# An antibody Fv against a DUF6504 domain-containing protein

A lysine, flanked by aspartates from the antibody's light chain, marks the modelled binding site on this DUF6504 domain-containing protein from Alicyclobacillus. All structures and outcomes here come from computation, and none has been measured.

Target: MTRLVHRPIIVTETMPDTGAPAVFIDRGHKHVVKTVLDRWIESGKWWEGERYRTVYRVMTDTLAIYELELQGGKWTLYRVYD

Starting Fv: VH: QVQLVQSGAEVKKPGASVKVSCKASGYTFTSYAISWVRQAPGQGLEWMGVIGSGGTTEYAQKLQGRVTMTTDTSTSTAYMELRSLRSDDTAVYYCARLSLKSMDVWGQGTTVTVSS VL: DIQMTQSPSSLSASVGDRVTITCRASEDVKTDVSWYQQKPGKAPKLLIYAADKLQTGVPSRFSGSGSGTDFTLTISSLQPEDFATYYCQQDYNSVTFGQGTKLEIK

This is the structural model for those sequences.
Amino acid sequence: MTRLVHRPIIVTETMPDTGAPAVFIDRGHKHVVKTVLDRWIESGKWWEGERYRTVYRVMTDTLAIYELELQGGKWTLYRVYD
Amino acid sequence: QVQLVQSGAEVKKPGASVKVSCKASGYTFTSYAISWVRQAPGQGLEWMGVIGSGGTTEYAQKLQGRVTMTTDTSTSTAYMELRSLRSDDTAVYYCARLSLKSMDVWGQGTTVTVSS
Amino acid sequence: DIQMTQSPSSLSASVGDRVTITCRASEDVKTDVSWYQQKPGKAPKLLIYAADKLQTGVPSRFSGSGSGTDFTLTISSLQPEDFATYYCQQDYNSVTFGQGTKLEIK
Repeated sequence: MTRLVHRPIIVTETMPDTGAPAVFIDRGHKHVVKTVLDRWIESGKWWEGERYRTVYRVMTDTLAIYELELQGGKWTLYRVYD
Repeated sequence: QVQLVQSGAEVKKPGASVKVSCKASGYTFTSYAISWVRQAPGQGLEWMGVIGSGGTTEYAQKLQGRVTMTTDTSTSTAYMELRSLRSDDTAVYYCARLSLKSMDVWGQGTTVTVSS
Repeated sequence: DIQMTQSPSSLSASVGDRVTITCRASEDVKTDVSWYQQKPGKAPKLLIYAADKLQTGVPSRFSGSGSGTDFTLTISSLQPEDFATYYCQQDYNSVTFGQGTKLEIK
């Protein structure tokens, strides 16, 4: 089961070799990424000048699964897996 | 080798603004957030806020509306601007690298004195 | 805001003593607590992160423990260079520091 959220987050640390998110803050609450499950790139609306999005599916130390999206230098919490 | 070097001391009048810089070296600047902490004379540490990778910020509720944190990734420099200064903003202002290991590297501090 | 209350506010001890400083969070912060040492005129120095993990380069006489709301910093055998103020800090939700504990060496 998943929910679209699409909310800005603060990525406070990335993995030095890959740039994958390691720690992020959502609504003031710290989340620690334990595992990067998947990574892919999605096309934006290129006909409107939208940049591509890099999407990371991650599992946190509480075993929650999120999709975190990087587009134009900005990070968002895109999807929550319940 | 990981180092944060802050700008020099400032003396300001009430109502003015101050902008403190924090230049990072020895690590991948964009991989870590920068947190700002201040300390009034004889007092404890007070968290001011954080700026993350990508420039998103969270500010301490007390300072909301008066503080702006920015970065310049081309110079590996973080900035903290505090506006509408009051005498109780007199403090040493620190930048610190925020990681999973908490605030593991600190700048040397910048003394800001606000007096009439 | 999550409040962090340190105890004691000040403490005198002799070289060689075992010293314990405590910190209580107003809410459950899991293990998201750090301890810092600050000497006069200097920036704080990280000692312990994630409640019980020793930062690189910190002497092993320092240790941390706790989870939830109650946390301790222990110095197993006090040295003259340990004269400082110590702060706890949570970063579970936002960031809050304790008010500090001043440690004086007799």

Numbering is sequential along each chain. Antibody residues are labelled heavy or light, and unlabelled residues are the target's.

That lysine, K30, forms salt bridges with light D32 and D91, while light Y92 and S94 hydrogen-bond to the backbone at K30 and G28. The heavy chain follows the strand from V11 to T14. Each design is compared with the baseline, the best design so far.

## Light N93->I

The predicted effect of light N93->I on affinity is beneficial. In CDR-L3, asparagine only grazes R27, G28 and H29. Isoleucine rests against H29, probably offering its ring a better nonpolar surface, and light D32 closes in on K30. This becomes the baseline.

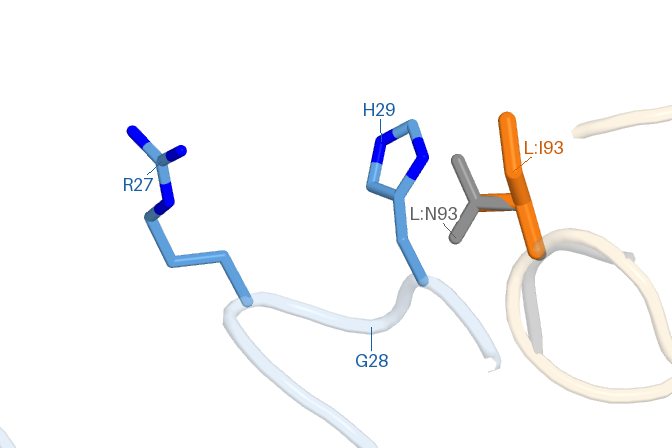
Light N93->I beside R27, G28 and H29, with the old side chain gray, the new one orange and target residues blue. Each close-up shows one of several predicted models, with close polar atoms joined by dashes; the text counts only contacts that most of the models share.

## Light D91->Q

Modelling places light D91->Q below the baseline. Aspartate lies against K30 and pairs with its charge, whereas neutral glutamine hardly reaches it. Light D32 also loses its packing there. A new hydrogen bond from heavy T56 to the I9 backbone apparently cannot compensate.

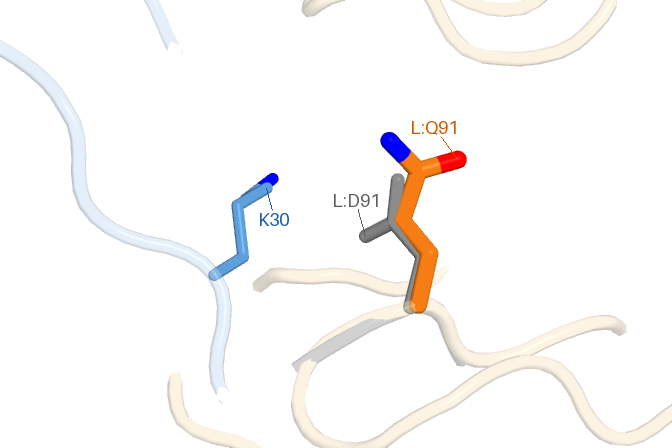
Light D91->Q near K30.

## Light D91->Y

The computed outcome of light D91->Y is a large loss. Tyrosine removes the charge that pairs with K30, but the model cannot place this complex reliably, so there are no new contacts to interpret.

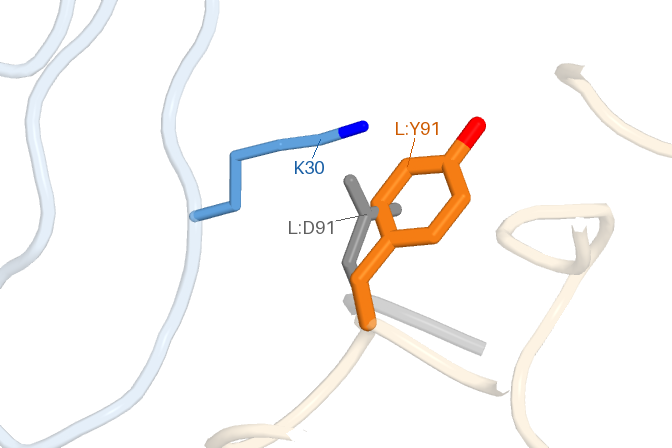
Light D91->Y near K30.

## Heavy Y32->F/S53->I

Heavy Y32->F/S53->I is predicted to improve affinity. In CDR-H1, phenylalanine lies against E13 as tyrosine did. In CDR-H2, isoleucine keeps serine's backbone hydrogen bond to V11 and extends its packing from V11 through T14. Heavy G54 gains a hydrogen bond to K74, while heavy S31 keeps only its backbone bond to T14. Broader strand coverage may explain the gain, though neither edit is tested alone. Both join the baseline.

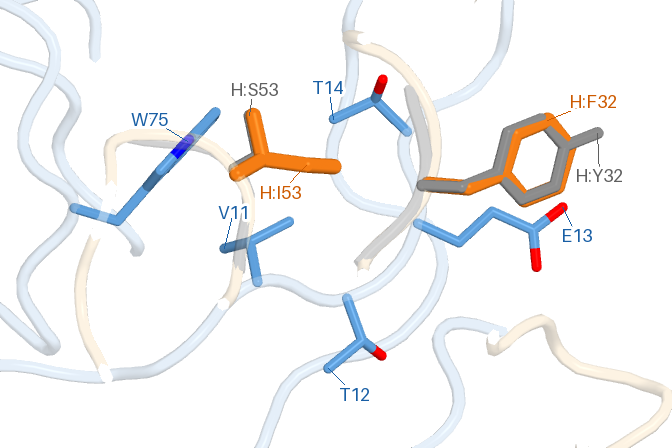
Heavy Y32->F/S53->I with V11, T12, E13, T14 and W75.

## Heavy L98->F

Heavy L98->F is modelled as level with the baseline. Both side chains sit against T12 from CDR-H3, and the ring finds no new partner. Leucine stays.

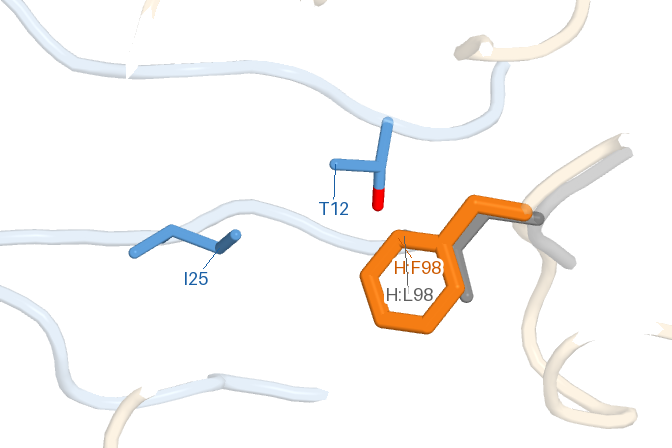
Heavy L98->F near T12 and I25.

## Heavy S31->K/V50->S

For heavy S31->K/V50->S, the expected outcome is a large loss. Lysine preserves the backbone bond to T14 and adds a hydrogen bond to the P16 backbone, while serine gives up valine's faint contact with T12 and I25. Heavy T56 packs against I9. These small shifts do not explain so large a drop.

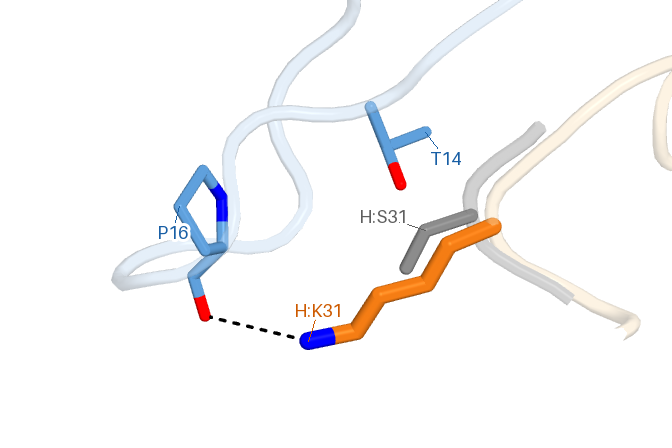
Heavy S31->K near T14 and P16.

## Heavy S99->G/light S94->G

The predicted effect of heavy S99->G/light S94->G is strongly beneficial. Heavy S99 skims E13, and glycine lightly meets T12 and V23 as well. Light G94 keeps the backbone bond to G28, while heavy L98 eases off T12. The contacts reveal little, but glycine's small size and backbone freedom may let either loop settle better. Both edits carry forward.

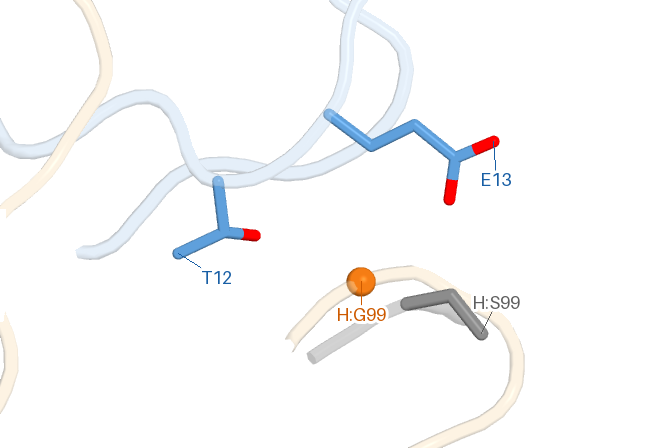
Heavy S99->G near T12 and E13.

## Heavy A33->V/G99->S

Modelling puts heavy A33->V/G99->S far below the baseline. Valine retains alanine's backbone bond and packing with T12, while the restored serine skims only E13. Either added bulk could be responsible.

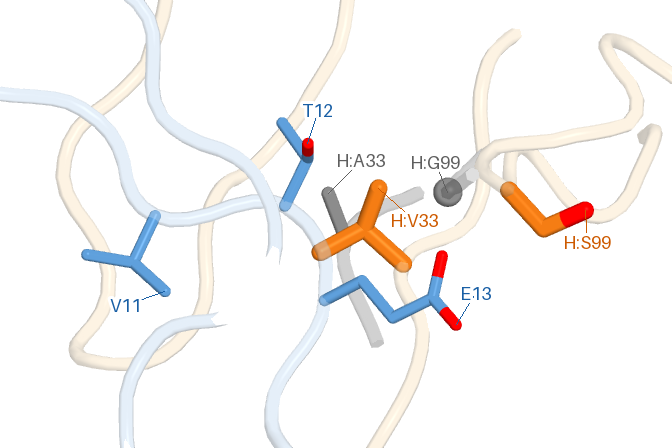
Heavy A33->V/G99->S beside V11, T12 and E13.

## Light D32->S/I93->R

Light D32->S/I93->R brings no predicted change in binding. In CDR-L1, serine replaces the salt bridge and packing at K30 with a hydrogen bond. Arginine lies against H29 as isoleucine does. The charge at light 32 seems dispensable, unless the edits offset each other. Neither is kept.

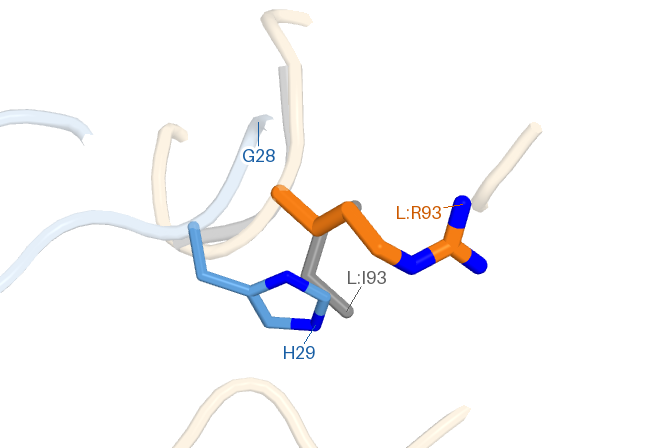
Light I93->R beside G28 and H29.

## Light I93->Y

No effect on affinity is expected from light I93->Y. Tyrosine keeps the H29 contact and also covers G28, suggesting that surface beyond H29 adds little. Isoleucine stays.

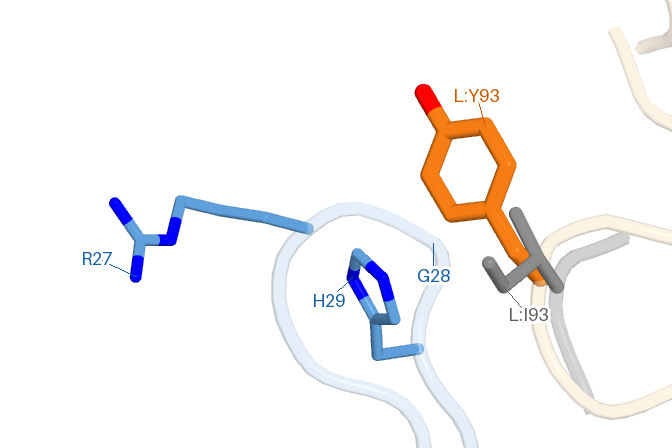
Light I93->Y with R27, G28 and H29.

## Heavy G55->E/G99->S

Heavy G55->E/G99->S is computed to fall well short of the baseline. Glutamate forms no salt bridge with K74 and loses even glycine's slight contact. Serine again skims only E13, and heavy L98 returns to T12. The recurring serine is a suspect, but is not isolated.

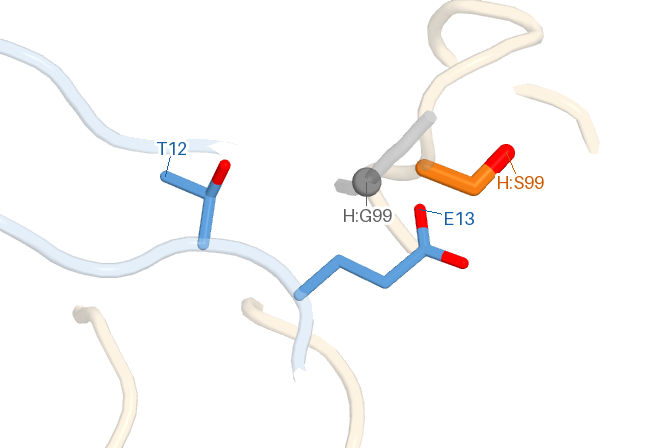
Heavy G99->S near T12 and E13.

## Heavy G99->N

The predicted outcome of heavy G99->N is a large loss. Asparagine brushes E13 and loses glycine's approach to T12 and V23, although heavy I53 and L98 gain packing against T12. This lone edit shows that glycine matters here, perhaps by letting CDR-H3 sit close to the strand.

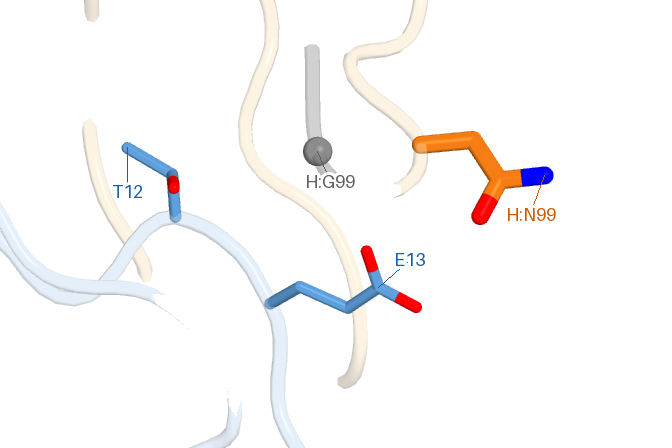
Heavy G99->N near T12 and E13.

## Heavy G99->R

Heavy G99->R is predicted to be strongly detrimental. The contacts shift as they do with asparagine, and arginine makes no salt bridge with E13. Every side chain tried here forfeits the approach to T12 and V23, which suggests a limit of space or backbone shape.

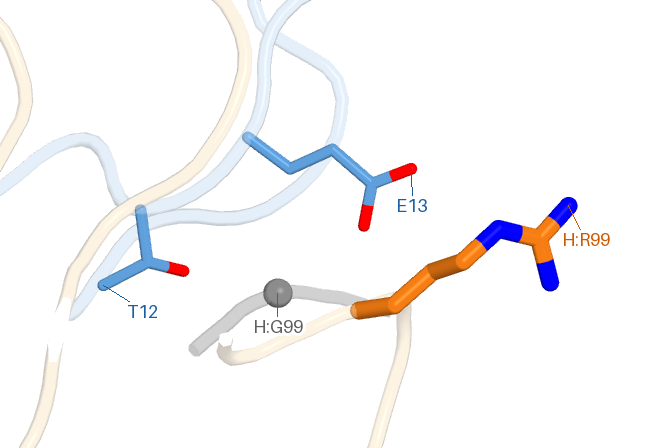
Heavy G99->R near T12 and E13.

## Light D91->Y/G94->M

Modelling places light D91->Y/G94->M below the baseline. Tyrosine now packs against K30, but without the salt bridge. Methionine keeps the backbone bond to G28 and adds packing there. The missing charge fits the earlier losses at light 91, though methionine's share is unknown.

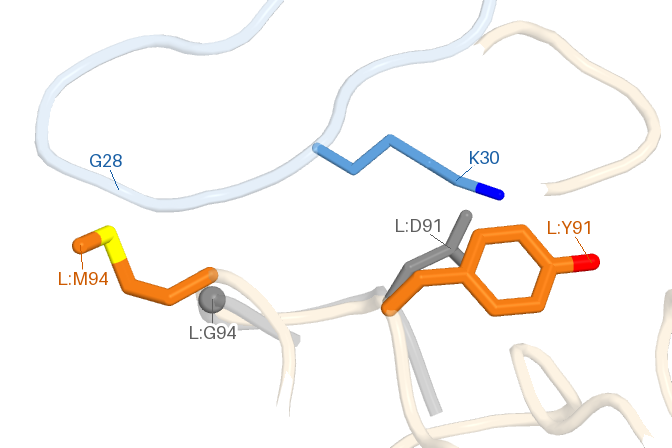
Light D91->Y/G94->M with G28 and K30.

## Heavy I53->F/light Y92->L

The expected outcome of heavy I53->F/light Y92->L is weaker binding. Leucine preserves tyrosine's H29 packing and K30 backbone bond. Phenylalanine moves to G73, abandoning the V11 backbone bond and the packing along the strand. Heavy G54 loses K74, while heavy S31 regains a hydrogen bond to T14 and heavy T56 meets I9. The ring is the likelier cause, though it is not tested alone.

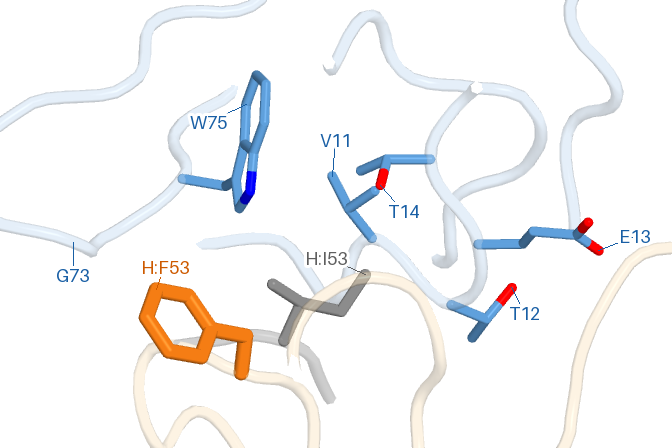
Heavy I53->F with V11 through T14, G73 and W75.

## Heavy S31->T/L98->R

Heavy S31->T/L98->R has no predicted effect on affinity. Threonine keeps the T14 backbone bond. Arginine, like leucine, only grazes T12, and also brushes I25. Neither side chain appears to contribute much, and the baseline stands.

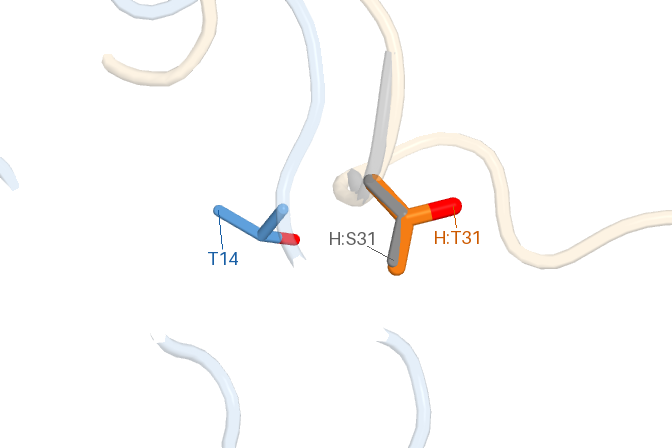
Heavy S31->T beside T14.

## The final design

The best design carries heavy Y32->F/S53->I/S99->G and light N93->I/S94->G. It is predicted to bind far better than the starting Fv, with a confidently modelled interface.

Final Fv: VH: QVQLVQSGAEVKKPGASVKVSCKASGYTFTSFAISWVRQAPGQGLEWMGVIGIGGTTEYAQKLQGRVTMTTDTSTSTAYMELRSLRSDDTAVYYCARLGLKSMDVWGQGTTVTVSS VL: DIQMTQSPSSLSASVGDRVTITCRASEDVKTDVSWYQQKPGKAPKLLIYAADKLQTGVPSRFSGSGSGTDFTLTISSLQPEDFATYYCQQDYIGVTFGQGTKLEIK

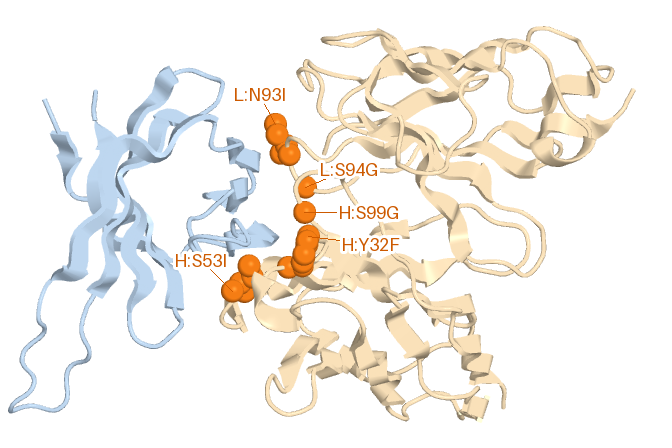
The final complex, with the target pale blue, the antibody pale orange and side chains that differ from the start as orange spheres.

## What this target wants

The predictions favor backbone hydrogen bonds along the target strand: heavy 53 to V11, heavy 33 to T12, heavy 100 to E13 and heavy 31 to T14. Around these, the best model has isoleucine at heavy 53 covering the strand, an aromatic ring at heavy 32 against E13, and heavy L100 against V23 and V32. Heavy 99 is best left as glycine.

On the light chain, the predictions favor aspartate at 91 facing K30, while serine appears tolerable at 32. Light 92 and 94 supply backbone bonds to K30 and G28. Light 93 needs a side chain that can lie against H29, and isoleucine is enough.

The clearest things to avoid are a side chain at heavy 99 and loss of the charge at light 91. A ring at heavy 53 is also suspect, and extra bulk at heavy 98 brings no predicted gain.